The target is arsenate reductase from Bacteroidota.

Target sequence: MEDKIYHLSTCDTNRKILAEVKPGKKVKQINIKENNISEEDLDYVAEQLGGYEQVFSRKAQKYRKLGLHERELSEQEIKQLILEEYTFLKRPVSIINGKAFAGYTKEMVEGLKAELHAKKK

Starting binder sequence: GRPRRYYSRAFLIRVFRRIIADPNAHDEDRDFARFYLPLLQQGQLTPREMDNVFEAADEYLEEQQ

The predicted pose of the binder on its target:
């Protein structure tokens, strides 16, 4: 699994996180507005984090605008929403040394930074 | 998981106004607060939305400590 970080280039929080964690040249940085998360990577991250719910952003304005706030969403529905609309993906999303990270909480950012700078093997 | 706290609607409104005005808040959180503040003021949020509003306020306040 290739080391990569999905981010939104116009998001100030994502820019600050990338500047803080300093991923290095070998880590692929993918702007989700241009290239949304692949189905393969989404499945991997969701499995690692305990479900597609764990990588789904209810803070996206389309959550209310599409009426999603009015009903229960299945894991399959959440997966499809994320694949169809990048604003539903929590960001940033990282796969580093096979480990998945999602979101911008202090805990997630510190874990990502630690993994990026851990000695390999 | 942090223990849940209960916030009044009036308190949530004050927190959201603070988030909107805070240049150091995450831009996604400022956008969320701008979008939801009028709905919160009007009492137009579903229980699911109130959970999201509550969580966003709680996360912001925790980061201020």
């Amino acid at each position: 699994m290739e080391d990569k970080i999905y981010h939104l280039s116009t998001c100030d929080t994502n820019r600050k996180i990338l500047a803080e964690v300093k991923p290095g040249k070998k880590v692929k940085q993918i702007n989700i507005k241009e290239n949304n998360i692949s189905e393969e990577d989404l499945d991997y991250v969701a499995e690692q984090l305990g479900g597609y719910e764990q990588v789904f952003s209810r803070k996206a304005q389309k959550y209310r605008k599409l009426g999603l706030h009015e009903r229960e969403l299945s894991e399959q529905e959440i997966k499809q929403l994320i694949l169809e609309e990048y604003t539903f993906l929590k960001r940033p999303v990282s796969i580093i040394n096979g480990k998945a990270f999602a979101g911008y909480t202090k805990e997630m950012v510190e874990g990502l930074k630690a993994e990026l700078h851990a000695k390999k093997k | 998981g942090r223990p849940r706290r209960y916030y009044s609607r009036a308190f949530l409104i004050r927190v959201f106004r603070r988030i909107i005005a805070d240049p150091n808040a995450h831009d996604e959180d400022r956008d969320f607060a701008r979008f939801y503040l009028p709905l919160l003021q009007q009492g137009q949020l579903t229980p699911r939305e109130m959970d999201n509003v509550f969580e966003a306020a709680d996360e912001y306040l925790e980061e201020q400590q």

Every structure and binding outcome described here is a computational prediction, and none is a measurement.

## Design 1

What does N52→S do in the binder's third helix?

Result: Predicted affinity falls. N52 rests against the target's R58, whereas the serine variant cannot be placed reliably. Serine may be too short to maintain that contact.

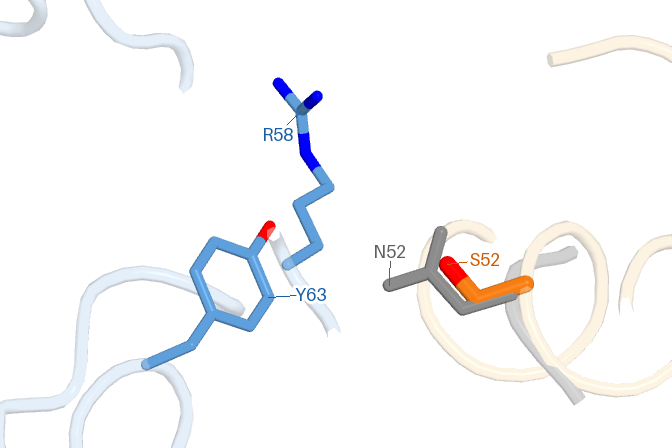
N52→S near the target's R58 and Y63, with the old side chain gray, the new one orange and target residues blue. In every panel, a dashed line is a polar contact in that particular model; the discussion ignores those that don't recur across predictions.

## Design 2

How does the second helix respond to D29→W?

Result: Predicted affinity falls sharply. D29 forms a salt bridge with the target's K59 and a hydrogen bond with its Y104. With tryptophan the binding geometry is uncertain; a large ring plausibly crowds this polar spot.

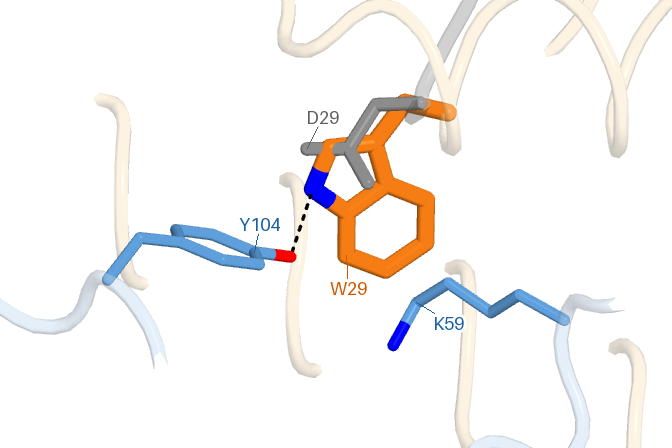
D29→W beside the target's K59 and Y104.

## Design 3

What happens when D31→Y, F32→Y, F35→N and N52→Y come together?

Result: Predicted affinity falls. Y31 and Y32 keep their predecessors' contacts, and Y52 adds a hydrogen bond to the target's R58. However, N35 gives up phenylalanine's contacts with the target's Q61, R64 and K65, and binder D27 loses its hold on the target's D12 and T13. These losses may outweigh the new bond.

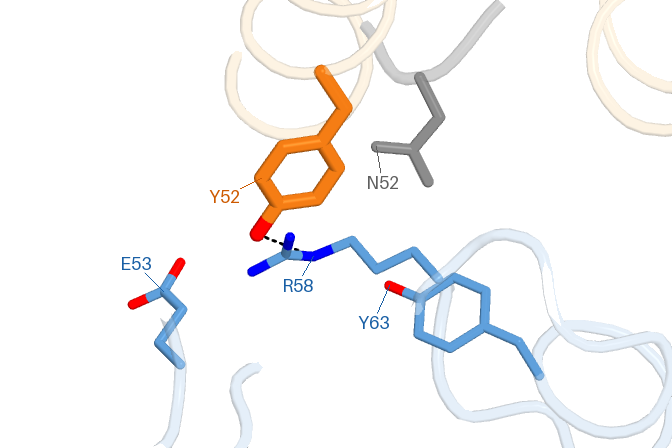
N52→Y with the target's E53, R58 and Y63.

## Design 4

How do E28→M, L39→Y and E63→F fare?

Result: Predicted affinity holds about level, so the starting binder remains the running best. Position 28 trades a hydrogen bond to the target's S57 for contacts with its C11, T13 and R91. Y39 lies against the target's R64, as leucine does, while F63 makes no lasting contact. Gains and losses may cancel.

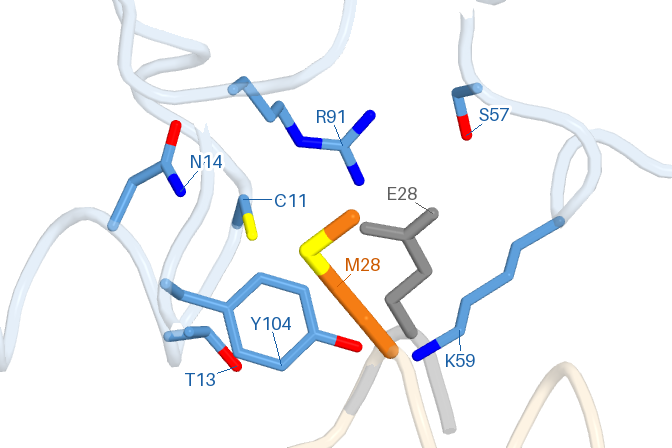
E28→M among target residues including C11, T13, S57, R91 and Y104.

## Design 5

What if L39→Y is combined with N52→V and E62→R?

Result: Predicted affinity rises, and all three replacements enter the running best. Y39 and V52 preserve contacts with the target's R64 and R58, whose flat ends and hydrocarbon stems suit rings and nonpolar groups. Position 62 stays uninvolved. Elsewhere, binder E28 gains a salt bridge to the target's R91, and binder E63 a hydrogen bond to the target's K106 backbone. No single replacement can be credited.

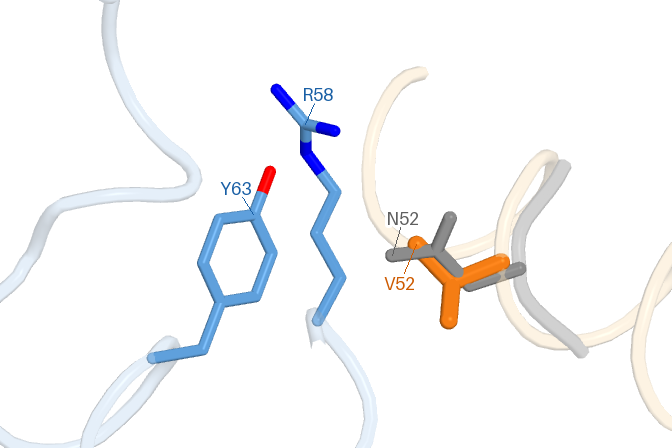
N52→V near the target's R58 and Y63.

## Design 6

What follows from D27→F, Y36→A, L45→K and E63→T?

Result: There is a large fall in predicted affinity, and no dependable model of the complex. Phenylalanine cannot reproduce D27's side-chain hydrogen bonds at the target's D12 and T13. Alanine removes a ring from the target's R64, lysine brings like charge near that arginine, and threonine alters the contact with the target's K106. Any of these could contribute.

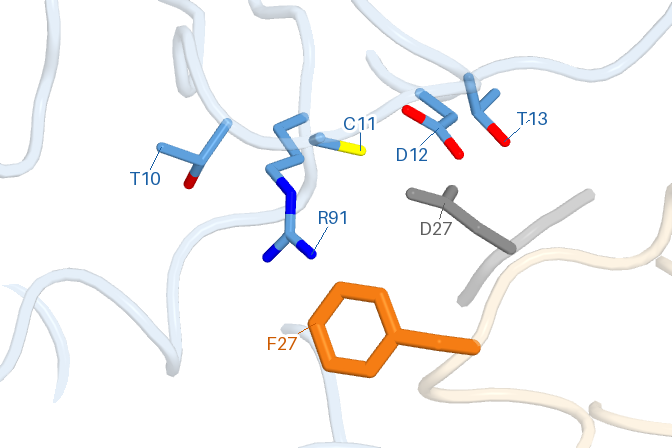
D27→F beside the target's C11, D12 and T13.

## Design 7

What is the effect of changing four glutamates through E28→R, E49→D, E59→M and E63→A?

Result: Predicted affinity falls steeply, and the binder's placement is unresolved. In the running best, E28, E49 and E59 pair with the target's R91, R64 and K59, respectively. Reversing, shortening and removing those charges probably spoils the match to a positive surface.

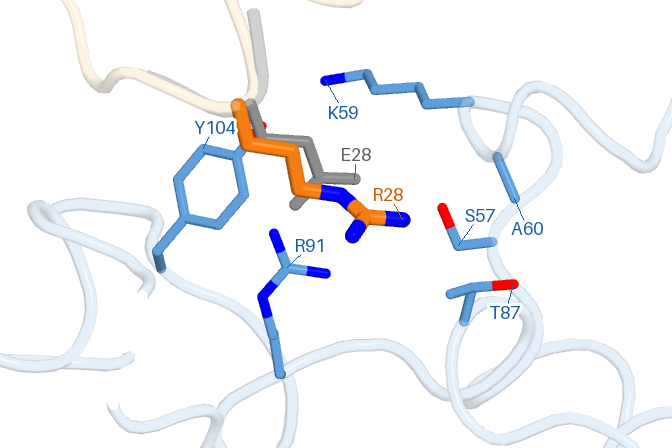
E28→R laid onto the earlier design's pose, near the target's S57, K59, R91 and Y104.

## Design 8

What does A56→V do on its own in the third helix?

Result: Predicted affinity rises, making this the running best. Alanine only grazes the target's K59, while valine sits against it, probably covering more of the lysine's hydrocarbon stem. Binder Q44 also gains a backbone hydrogen bond to the target's R64, although binder E63 loses one to the target's K106 backbone.

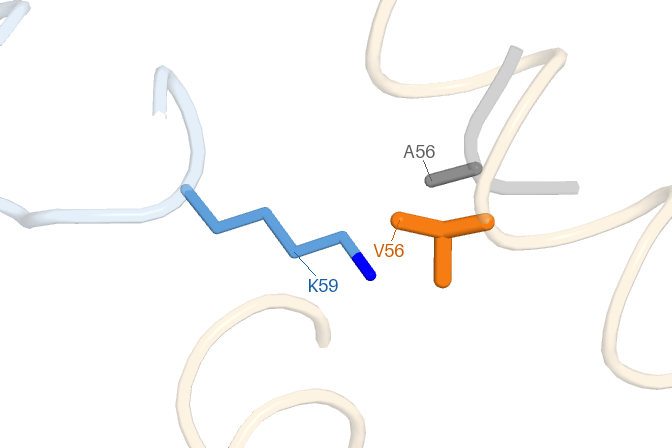
A56→V beside the target's K59.

## Design 9

Where do P3→Y, D29→E and L45→Y take the binder?

Result: Predicted affinity is essentially unchanged, and none is kept. Position 3 stays out of the interface, and position 45 still only brushes the target's R64. E29 loses aspartate's bonds to the target's K59 and Y104, while binder E59 picks up a hydrogen bond to that tyrosine. D29's bonds thus seem dispensable, which points to bulk as tryptophan's problem in design 2.

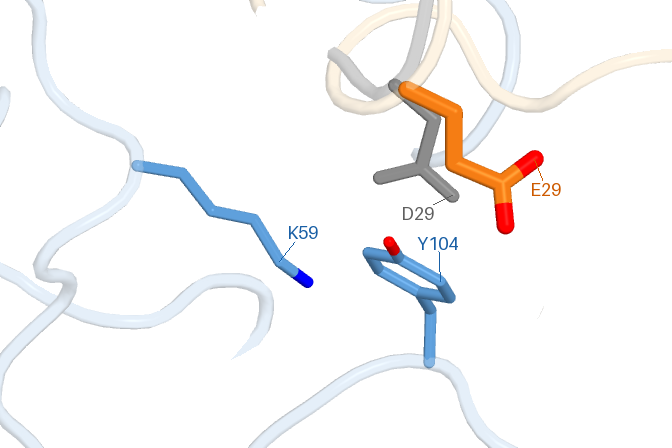
D29→E near the target's K59 and Y104.

## Design 10

How does the set D27→P, D29→E, F32→Y and E59→Q perform?

Result: Predicted affinity falls a long way, with no trustworthy arrangement of the partners. Proline has neither D27's carboxylate nor a backbone NH, so it likely disrupts the bonds to the target's D12 and T13. D29→E is tolerated in design 9, but the replacements at 32 and 59 could share responsibility.

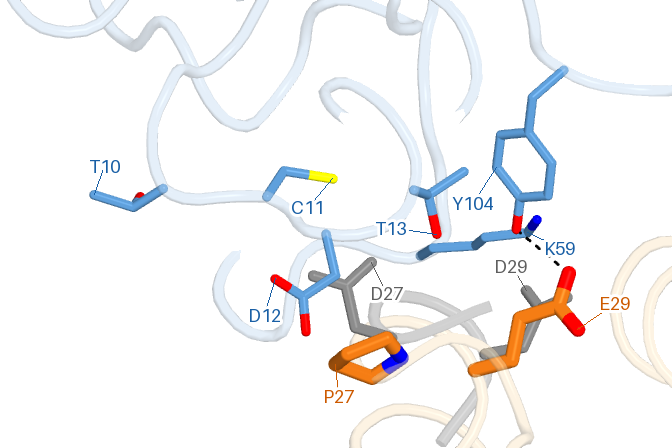
D27→P and D29→E with the target's D12, T13, K59 and Y104.

## Design 11

What if D29→E and L45→Y are joined by P47→R and F54→M?

Result: Predicted affinity rises, and the running best takes all four. E29 again gives up aspartate's bonds, Y45 remains peripheral, and neither position 47 nor 54 touches the target consistently, before or after. Binder T46 gains a hydrogen bond to the target's H69 backbone, but other bonds disappear, so contacts do not clearly explain the rise. Comparison with design 9 suggests an indirect effect of R47 or M54 on the third helix.

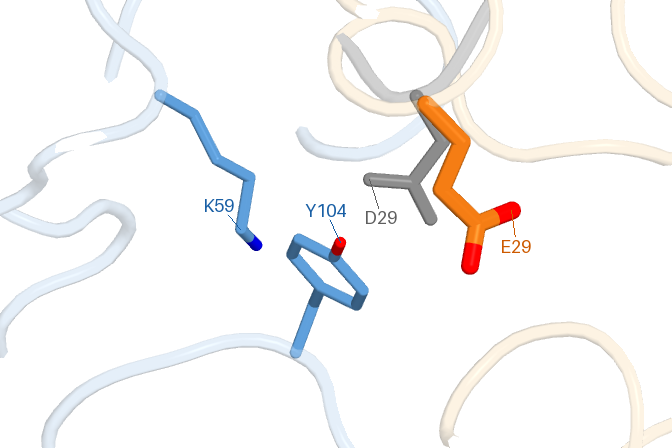
D29→E beside the target's K59 and Y104.

## Design 12

What does E28→M do alone?

Result: Predicted affinity stays about the same, and E28 is retained. Methionine loses the salt bridge to the target's R91 but still touches it and Y104, and reaches T13. Binder D27 and E29 gain hydrogen bonds to the target's T13 and Y104, perhaps compensating.

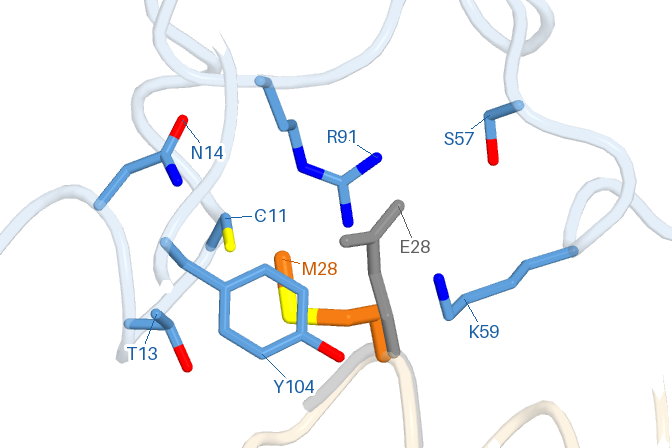
E28→M among target residues including T13, R91 and Y104.

## Design 13

What comes of D27→L, Y39→E and V56→Q?

Result: A steep fall in predicted affinity follows, and the binding mode is unclear. Leucine resembles D27 in shape but lacks its hydrogen-bonding oxygens. The other replacements put polar groups where a ring meets the target's R64 and valine meets its K59. Their separate costs are unknown.

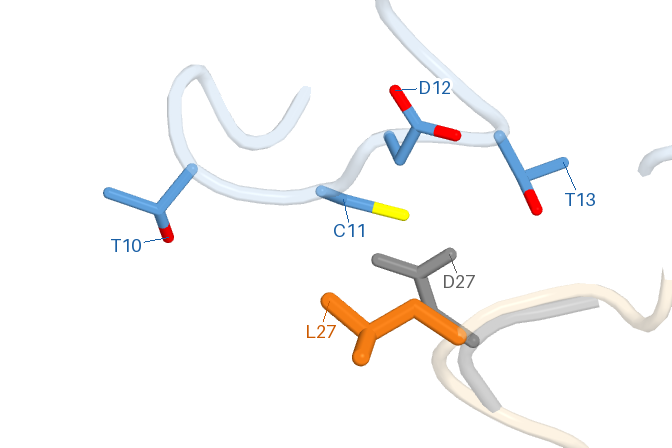
D27→L laid onto the earlier design's pose, beside the target's C11, D12 and T13.

## Design 14

How do Y36→L, Q44→R, R48→K and V52→F work together?

Result: Predicted affinity falls heavily, leaving no reliable complex. Y36 and Q44 both contact the target's R64, where losing a ring and adding positive charge may hurt. Lysine may not reproduce R48's bonds to the target's R71 backbone and E72, and phenylalanine could crowd its R58.

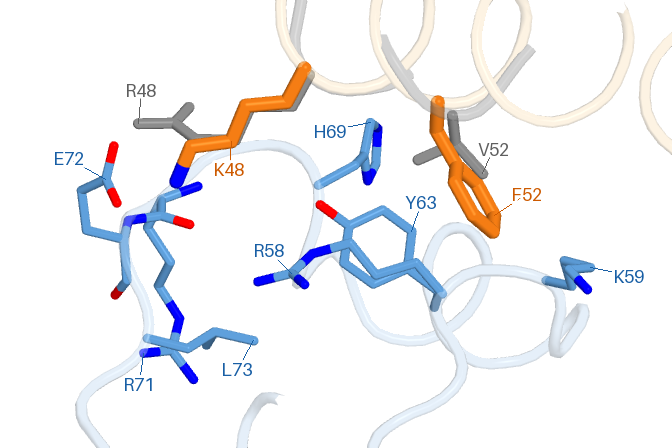
R48→K and V52→F laid onto the earlier design's pose, near the target's R58, R71 and E72.

## Design 15

What about F32→Q, F35→W and R48→Q?

Result: Predicted affinity falls sharply, and the model cannot settle on a placement. Q32 removes the ring against the target's K59, W35 enlarges the one fitted among its Q61, R64 and K65, and Q48 cannot form the salt bridge to its E72. Each is a plausible cause.

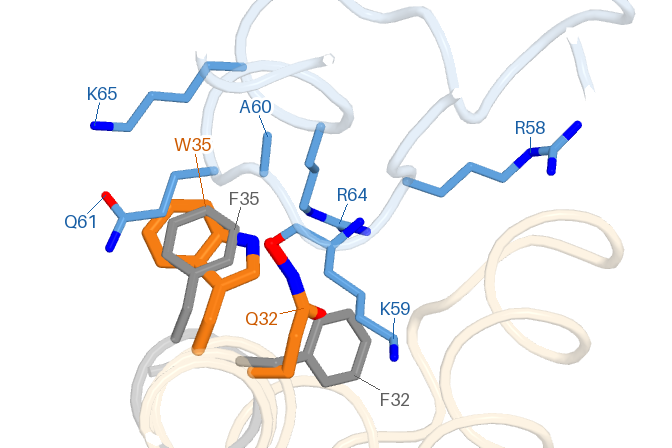
F35→W and F32→Q with the target's K59, Q61, R64 and K65.

## Design 16

What happens with D27→E, E28→P and E49→M?

Result: Again the fall in predicted affinity is large and the geometry uncertain. E27 keeps the charge but may overreach the target's D12 and T13. Proline could distort the second helix, and both P28 and M49 remove partners for the target's arginines, R91 and R64.

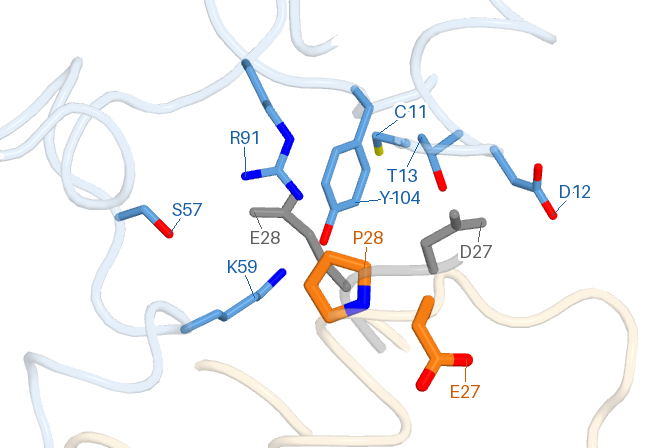
E28→P and D27→E near the target's D12, T13, R91 and Y104.

## Design 17

What does V52→Y do by itself?

Result: Predicted affinity falls greatly. Tyrosine still contacts the target's R58, but binder R48 loses its hydrogen bond to the target's R71 backbone. That change alone hardly explains the size of the fall; the ring may be too bulky here.

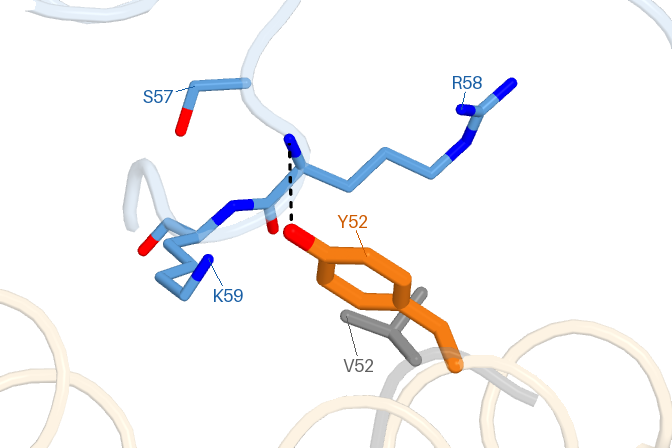
V52→Y beside the target's S57, R58 and K59.

## What the predictions favor

Design 11 is the best overall, with a confidently modelled interface and predicted affinity far above the start. It carries D29→E, L39→Y, L45→Y, P47→R, N52→V, F54→M, A56→V and E62→R.

Final binder sequence: GRPRRYYSRAFLIRVFRRIIADPNAHDEERDFARFYLPYLQQGQYTRREMDVVMEVADEYLREQQ

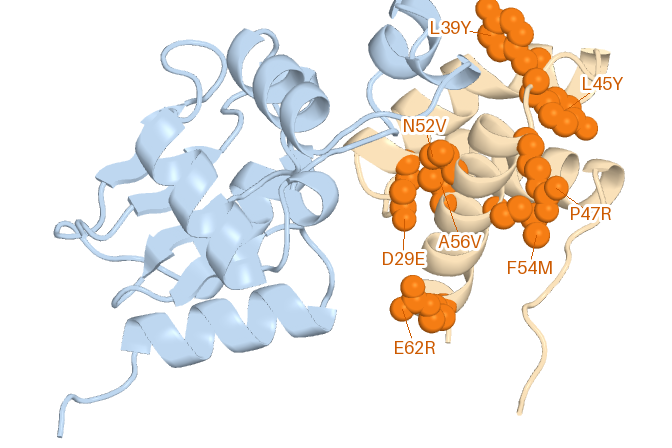
The final complex, with the target pale blue, the binder pale orange and side chains that differ from the start as orange spheres.

The predictions favor covering the target's lysines and arginines with well-sized nonpolar groups: binder F32 and V56 against K59, V52 against R58, and F35, Y36 and Y39 around R64. Binder E49 and E59 supply opposite charges for the target's R64 and K59, while binder R48 pairs with its E72. At the start of the second helix, binder H26 and D27 hydrogen-bond to the target's D12–T13 segment. Position 28 accepts glutamate or methionine, and position 29 either acidic residue.

The predictions argue against tryptophan at 29 and serine or tyrosine at 52, each tested alone. Every design replacing D27, Y36, R48 or E49 also falls sharply in predicted affinity, though always with other replacements present, so keeping those four is the cautious choice.